Scientist: The target is acyl-[acyl-carrier-protein]--UDP-N-acetylglucosamine O-acyltransferase from Pseudomonas paraeruginosa, an enzyme of lipid A synthesis. What makes this site hard chemically?
Colleague: Its charge. The target helices present Arg199, Arg212, Arg213, Lys216 and Arg220, with His209 among them, while Phe195 and Ser205 offer little charge to work with. A binder has to answer all that positive charge and still pack closely. Every structure and outcome here is computed, not measured: the calls rest on how a structure prediction model scores each interface.
Scientist: Here is the target sequence: MSLIDPRAIIDPSARLAADVQVGPWSIVGAEVEIGEGTVIGPHVVLKGPTKIGKHNRIYQFSSVGEDTPDLKYKGEPTRLVIGDHNVIREGVTIHRGTVQDRAETTIGDHNLIMAYAHIGHDSVIGNHCILVNNTALAGHVHVDDWAILSGYTLVHQYCRIGAHSFSGMGSAIGKDVPAYVTVFGNPAEARSMNFEGMRRRGFSSEAIHALRRAYKVVYRQGHTVEEALAELAESAAQFPEVAVFRDSIQSATRGITR
And here is the starting minibinder, our first template: GRDRDRDRDRERNERYRRMFNALFDYLEEELNEVGEKKNFDPKLFKKLKDMIYYSKKDVNEFDDFEPADVKELRVEFRIALKMLKKLKQ

The two are predicted to dock like this:
């Protein structure tokens, strides 16, 4: 009953909690830390500096913590940090950060990252996100809590994907996606809001009504962004959910998806 | 041309508004009858009451019924109807 298969290669400097499991033919490189309860499948390559928290499951053929191919990277010991309770399915690639940004790629807790997804350097994934098969994040992408990126979604570098947002299968996202907004297409366009997600999360009917009105202010009434943000100020003061939506628009650096 | 298109849009929107008001008015009437009997799940009752109230506000505040608006209102009616049936059990 060996928790670490004898065919795995574990660098002497790697630090694994006592109950960590590692499947055959996996490589755990130098400066990799792995927290309790985490299970590493077979044929996984982990490279450091990388910290992996507790109760994660990492499936075969994943490459986690590799150097970014970004030409500005000069060998610096940049990091990858993965939180707790994540499921990283087979064939996923995750690159470390660069000194030109945060020097760190970060993945929070309770995320499902499905087969063959790519997470580019300096990306930040929050909590409870779902990245479906073959989703690819270019560098510097931020994915906020509860966002769902459906299969084959492509996200341009520096885009921010707002909390509770949804992208349809095959979407090509070139601008920021505000919180709660649903987007589809290549290029991606805003279609509506993620009302089903709001209901699943127990949002009150009053809050959903307020968000629906906020969406129409931004997308249907001919306002500039500045005019829409001003129009939303009172509602945002009353409803935290609207404040999240408004803030996601206000902080947008690549413009918002329309 | 354009005046005729605007009139057609206005008429279509008013038909949707009348239809959805009738649907949610029906639910509201049924819910009131449940409330008179005092043997109901109070949490579910309030949730349905709030859903009906805000759906009607949406219906009456829309200047235009985009396809997504119509689709979502149909979903909300369907959910509300299921909740009403559960309250009557």
Which of its contacts matter at the outset?
Colleague: In the model, binder helix 2 sets Tyr54 against target Ser205, Glu206 and His209, Lys57 against His209, and Asp58 and Glu61 opposite Arg212 and Arg213. Phe62, in the loop, packs on Arg212 and Lys216. On helix 3, Asp69, Glu72 and Glu76 pair with Lys216, Arg199 and Arg212.

Scientist: The first round puts isoleucine in place of Met51, methionine in place of Lys57, valine in place of Asp58 and leucine in place of Phe62. What happens?
Colleague: Together they are predicted to strongly destabilize the complex. Asp58 had bonded to His209 and formed a salt bridge with Arg212; now the model cannot settle on a pose, so no new contacts can be read. Valine's lack of charge probably hurts opposite an arginine, though the four substitutions can't be separated.

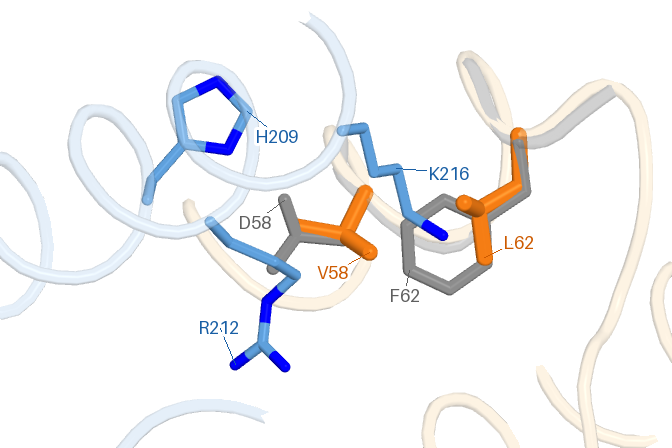
Close-up of valine in place of Asp58 and leucine in place of Phe62, laid onto the earlier pose, with old side chains gray, new ones orange and target His209, Arg212 and Lys216 blue. Throughout, dashed lines are the polar contacts of just the one model drawn; a bond that most other predictions lack is treated as absent in the text.

Scientist: Same template. The next round has threonine in place of Asp50, glutamine in place of Glu61, aspartate in place of Glu66 and glutamine in place of Val75.
Colleague: Predicted affinity falls sharply. Glu61, on helix 2, was the only one of these with a substantial contact, a salt bridge to target Arg213; the others sat at the margins. Glutamine is close in size but neutral, which may be the cost. The new pose is too uncertain to say more.

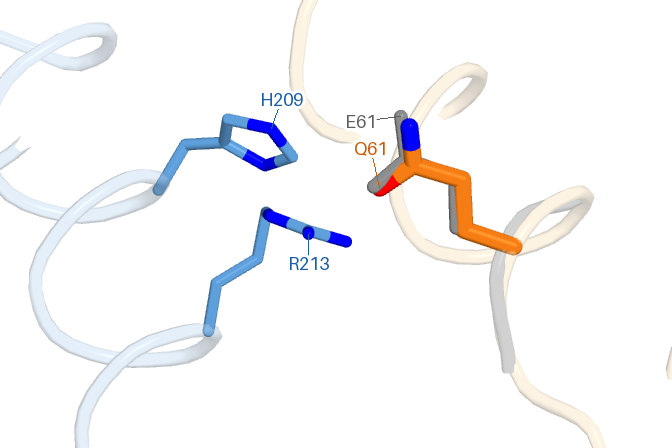
Close-up of glutamine in place of Glu61, laid onto the earlier pose, with target His209 and Arg213.

Scientist: Now serine in place of Asp58, aspartate in place of Glu61, tyrosine in place of Phe62 and glutamine in place of Glu72, again on the starting design?
Colleague: This set is far less likely to bind, by the model. Here the pose is readable. Ser58 keeps the hydrogen bond to His209 but loses Arg212, Asp61 makes only slight contact with Arg213, and Gln72 still packs on Phe195 without its salt bridge to Arg199. Tyr62 packs just as Phe62 did. Glu66 gains a salt bridge with Lys216, but the likely problem is the net loss of charge pairing.

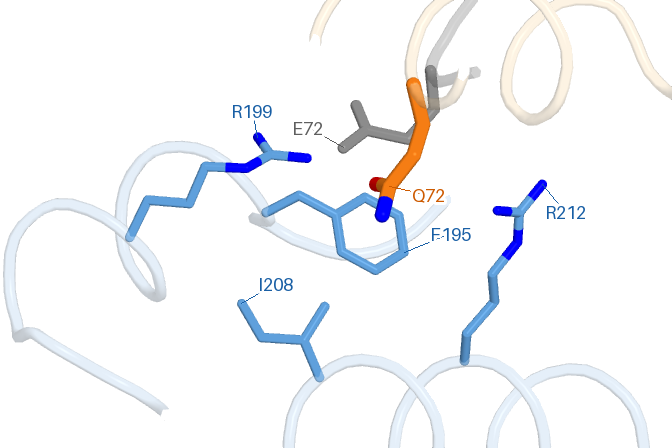
Close-up of glutamine in place of Glu72, with target Phe195, Arg199, Ile208 and Arg212.

Scientist: The template still stands. What about phenylalanine in place of Met51 with arginine in place of Tyr54, both on helix 2?
Colleague: Predicted to be severely damaging. Tyr54 had packed on Ser205, Glu206 and His209 and hydrogen-bonded to Glu206; none of that can be traced now, because the pose is lost. Arginine has no aromatic ring and adds positive charge to a basic site, a plausible reason, though Phe51 may share the blame.

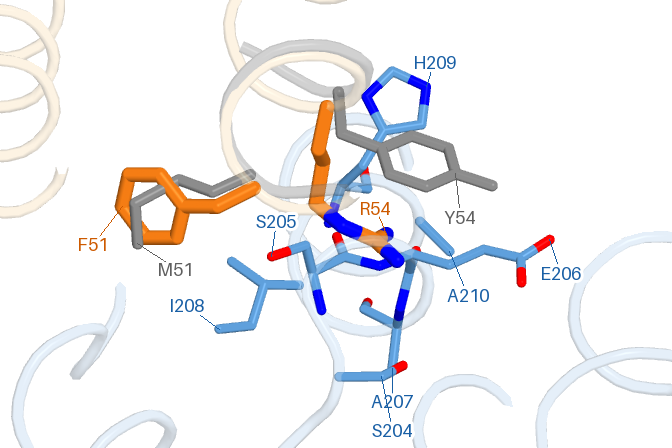
Close-up of arginine in place of Tyr54 and phenylalanine in place of Met51, laid onto the earlier pose, with target residues Ser204 to Ala210.

Scientist: Next, threonine in place of both Tyr54 and Lys57, and tyrosine in place of both Glu66 and Glu72.
Colleague: Predicted binding is much weaker, and again no reliable pose emerges. Threonine is far smaller than the tyrosine and lysine that covered His209, and Tyr72 lacks the charge Glu72 offered Arg199. The loss of both size and charge could explain the drop, but nothing here isolates either, or tells us about Tyr66.

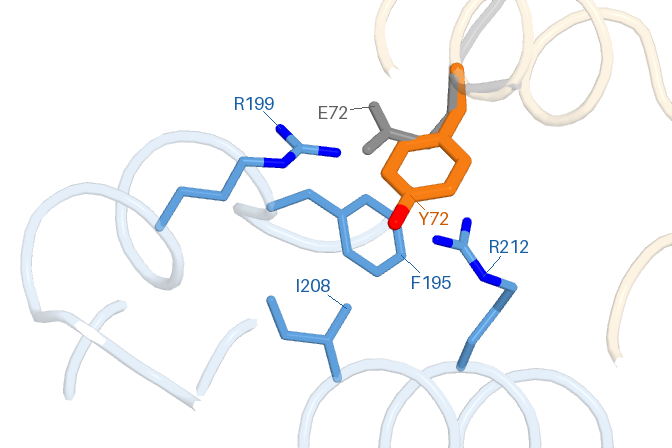
Close-up of tyrosine in place of Glu72, laid onto the earlier pose, with target Phe195, Arg199, Ile208 and Arg212.

Scientist: Then phenylalanine in place of Met51, methionine in place of Tyr54, arginine in place of Lys57 and serine in place of Asp58?
Colleague: The complex is predicted to be strongly destabilized. All four lie on helix 2, and the model loses confidence in where the binder sits. Lys57 to arginine keeps the charge; Asp58 to serine gives up the negative charge facing Arg212, which is the likelier weakness.

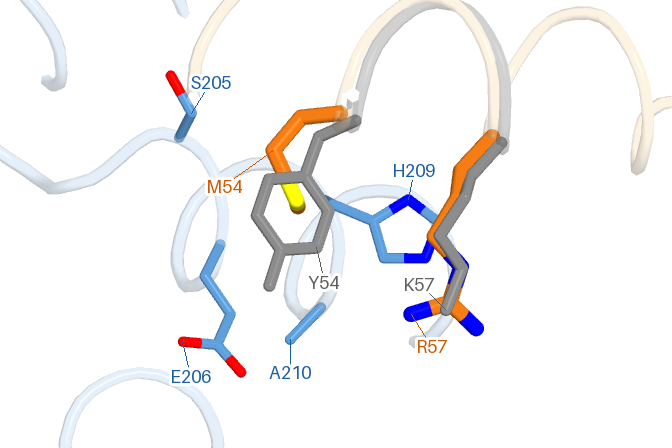
Close-up of methionine in place of Tyr54 and arginine in place of Lys57, laid onto the earlier pose, with target Ser205, Glu206, His209 and Ala210.

Scientist: A smaller round: methionine in place of Tyr54 and aspartate in place of Glu61.
Colleague: Even so, predicted affinity drops by a large margin, with no dependable pose. Methionine is greasy and fairly long but not aromatic, which may matter against His209. Asp61 keeps its charge on a shorter side chain, so reach toward Arg213 could matter too. The pair leaves that open.

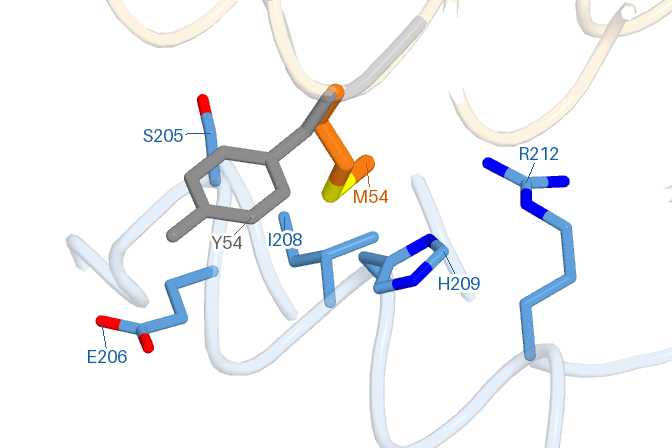
Close-up of methionine in place of Tyr54, laid onto the earlier pose, with target Ser205, Glu206, Ile208, His209 and Arg212.

Scientist: Still the starting design, then. Now alanine in place of Met51, aspartate in place of Phe62, tyrosine in place of Glu66 and aspartate in place of Glu72?
Colleague: Predicted to be advantageous, by a clear margin, so this set becomes the template. Asp62 trades packing on Arg212 for salt bridges with Arg213 and Lys216, which suits a basic patch. Tyr66 packs on Arg220, Ala51 hydrogen-bonds to Ser205 through its backbone, and Asp72 swaps the Arg199 salt bridge for a hydrogen bond to Ser192 while still packing on Phe195. Elsewhere, Asp58 also pairs with Arg213 and Asp69 with Arg220, while Tyr54 loses its hydrogen bond to Glu206 and Glu76 its link to Arg212. Credit belongs to the set.

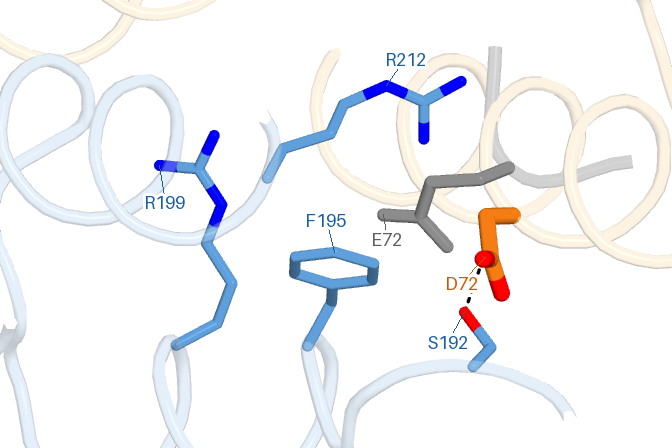
Close-up of aspartate in place of Glu72, with target Ser192, Phe195, Arg199 and Arg212.

Scientist: On that new template, take leucine in place of Lys57, aspartate in place of Ala68, asparagine in place of Asp72 and glycine in place of Lys82.
Colleague: It is much less likely to bind, by the model. Leu57 still packs on His209, and Asp68 even gains a salt bridge with target Arg191. But Asn72 loses the hydrogen bond to Ser192, and the unchanged Asp58 and Asp62 both lose Arg213. Those losses may outweigh the gain; Lys82 touched nothing before, nor does Gly82.

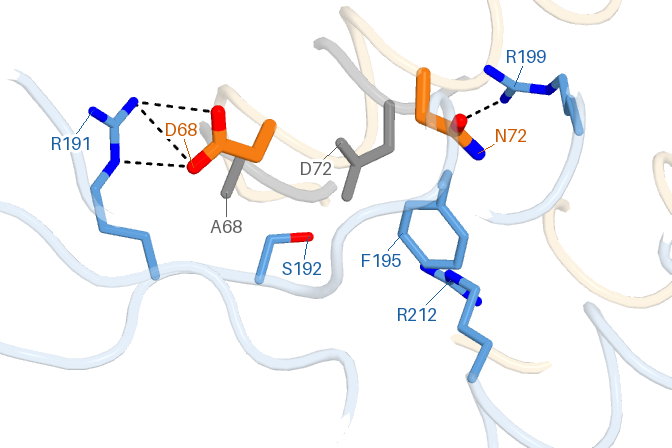
Close-up of asparagine in place of Asp72 and aspartate in place of Ala68, with target Arg191, Ser192, Phe195, Arg199 and Arg212.

Scientist: Keeping the template, what do serine in place of Asp50 and methionine in place of Ala68 do?
Colleague: Predicted binding is weaker, though the fall is less steep than in other losing rounds. Met68, on helix 3, packs on Ser192 where Ala68 had packed on Arg191, and Ser50 stays marginal. Tyr54 regains its bond to Glu206, yet Asp58 loses Arg213 and Asp69 loses Lys216. The bulkier methionine may disturb the fit, but that is a guess.

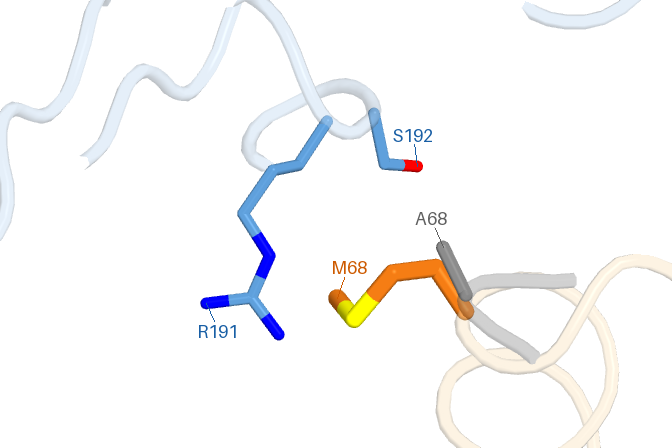
Close-up of methionine in place of Ala68, with target Arg191 and Ser192.

Scientist: And proline in place of Asp69 with glutamine in place of Leu73, both on helix 3?
Colleague: Predicted to be highly damaging. Asp69 had bridged Lys216 and Arg220, while Leu73 had no steady contact; the changed binder has no trustworthy pose. Proline generally fits poorly within a helix and carries no charge, so it is the likelier culprit.

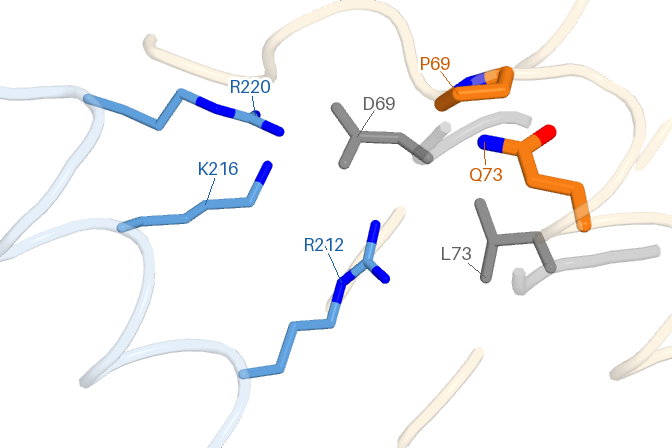
Close-up of proline in place of Asp69 and glutamine in place of Leu73, laid onto the earlier pose, with target Arg212, Lys216 and Arg220.

Scientist: The template holds. Try lysine in place of Glu36 and tyrosine in place of Leu73.
Colleague: Predicted affinity rises clearly, and the pair is carried forward. Tyr73 now packs on Arg212, and the unchanged Glu61 adds packing on Arg213 to its salt bridge. A large aromatic side chain can cover an arginine, a reasonable explanation. Residue 36, on helix 1, touches the target in neither version, so the contacts say nothing about its share.

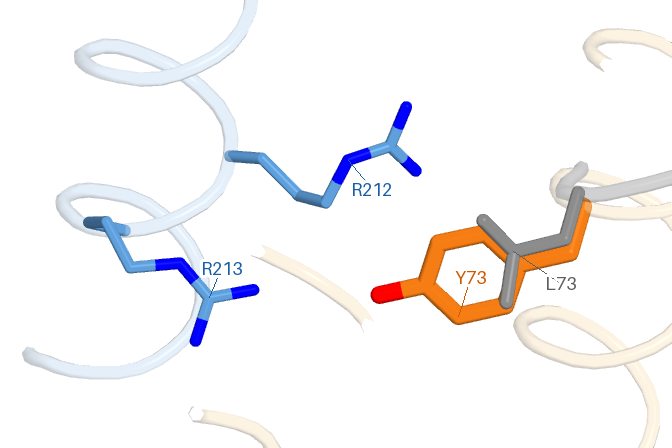
Close-up of tyrosine in place of Leu73, with target Arg212 and Arg213.

Scientist: With Lys36 and Tyr73 in the template, what about glutamine in place of Ala51 and asparagine in place of Asp58?
Colleague: The complex is predicted to be greatly destabilized. Asn58 keeps the hydrogen bond to His209 and the packing on Arg212, but both arginine salt bridges go. Asp72 picks up one with Arg212, evidently not enough. Asparagine is nearly the size of aspartate, so missing charge is the natural suspect, with Gln51 a possible contributor.

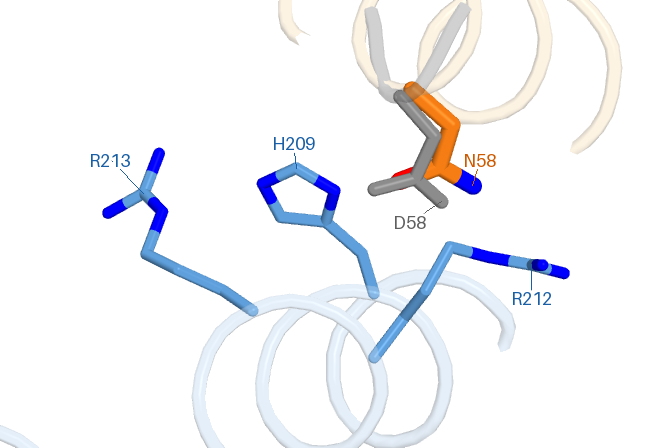
Close-up of asparagine in place of Asp58, with target His209, Arg212 and Arg213.

Scientist: One more on the same template: glutamine in place of Asp58, glutamate in place of Asp62, serine in place of Asp69 and leucine in place of Tyr73.
Colleague: Predicted binding is far weaker, and the pose dissolves. Gln58 and Ser69 remove two negative charges that had faced Arg212, Arg213, Lys216 and Arg220, probably a heavy loss here. Glu62 keeps its charge, so its effect is unclear, as is that of Leu73.

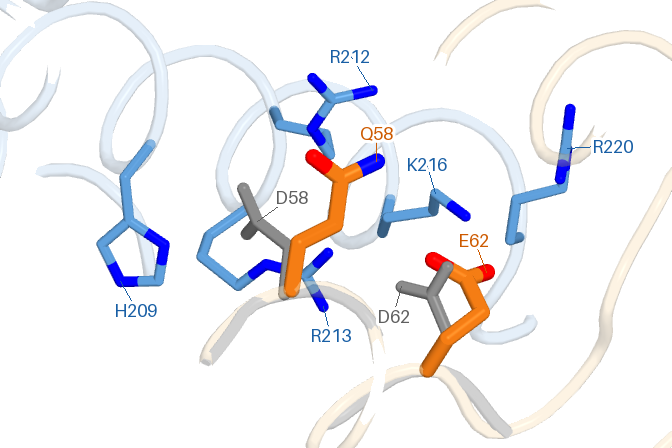
Close-up of glutamine in place of Asp58 and glutamate in place of Asp62, laid onto the earlier pose, with target His209, Arg212, Arg213, Lys216 and Arg220.

Scientist: So which design finishes on top?
Colleague: The one with Lys36 and Tyr73 added to Ala51, Asp62, Tyr66 and Asp72. Its pose is confident, and its predicted binding is far stronger than the starting design's. The final sequence: GRDRDRDRDRERNERYRRMFNALFDYLEEELNEVGKKKNFDPKLFKKLKDAIYYSKKDVNEDDDFYPADVKDYRVEFRIALKMLKKLKQ

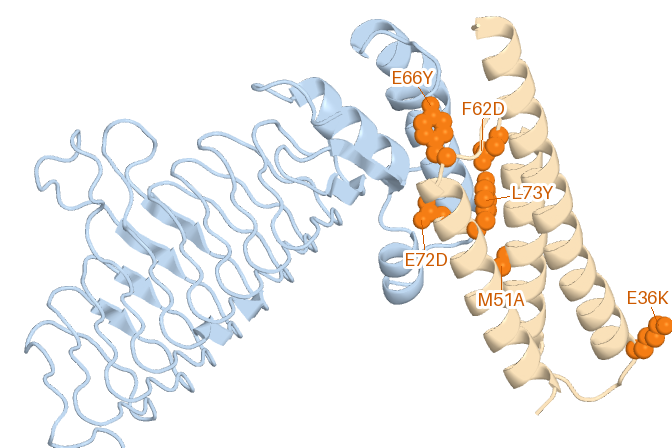
The whole final complex, with the target pale blue, the binder pale orange and the side chains that differ from the start as orange spheres.

Scientist: What does this target want from a binder, then?
Colleague: The predictions favor acidic side chains facing the basic patch. Asp58 is the clearest case: valine, serine, asparagine and glutamine all sit in losing sets. Glu61 and Asp69 also look worth keeping, and aspartate at 62 fits Arg213 and Lys216. Position 72 seems to want aspartate, which reaches Ser192 and packs on Phe195. Aromatic side chains suit Tyr54 over His209, Tyr66 over Arg220 and Tyr73 over Arg212, though Tyr66 also appears in a losing set. Small alanine serves at 51 and 68. What to avoid is neutralizing the acids, replacing Tyr54 with a non-aromatic residue, or putting proline in helix 3. Since substitutions always came in groups, each of these lessons is a lead, not a proof.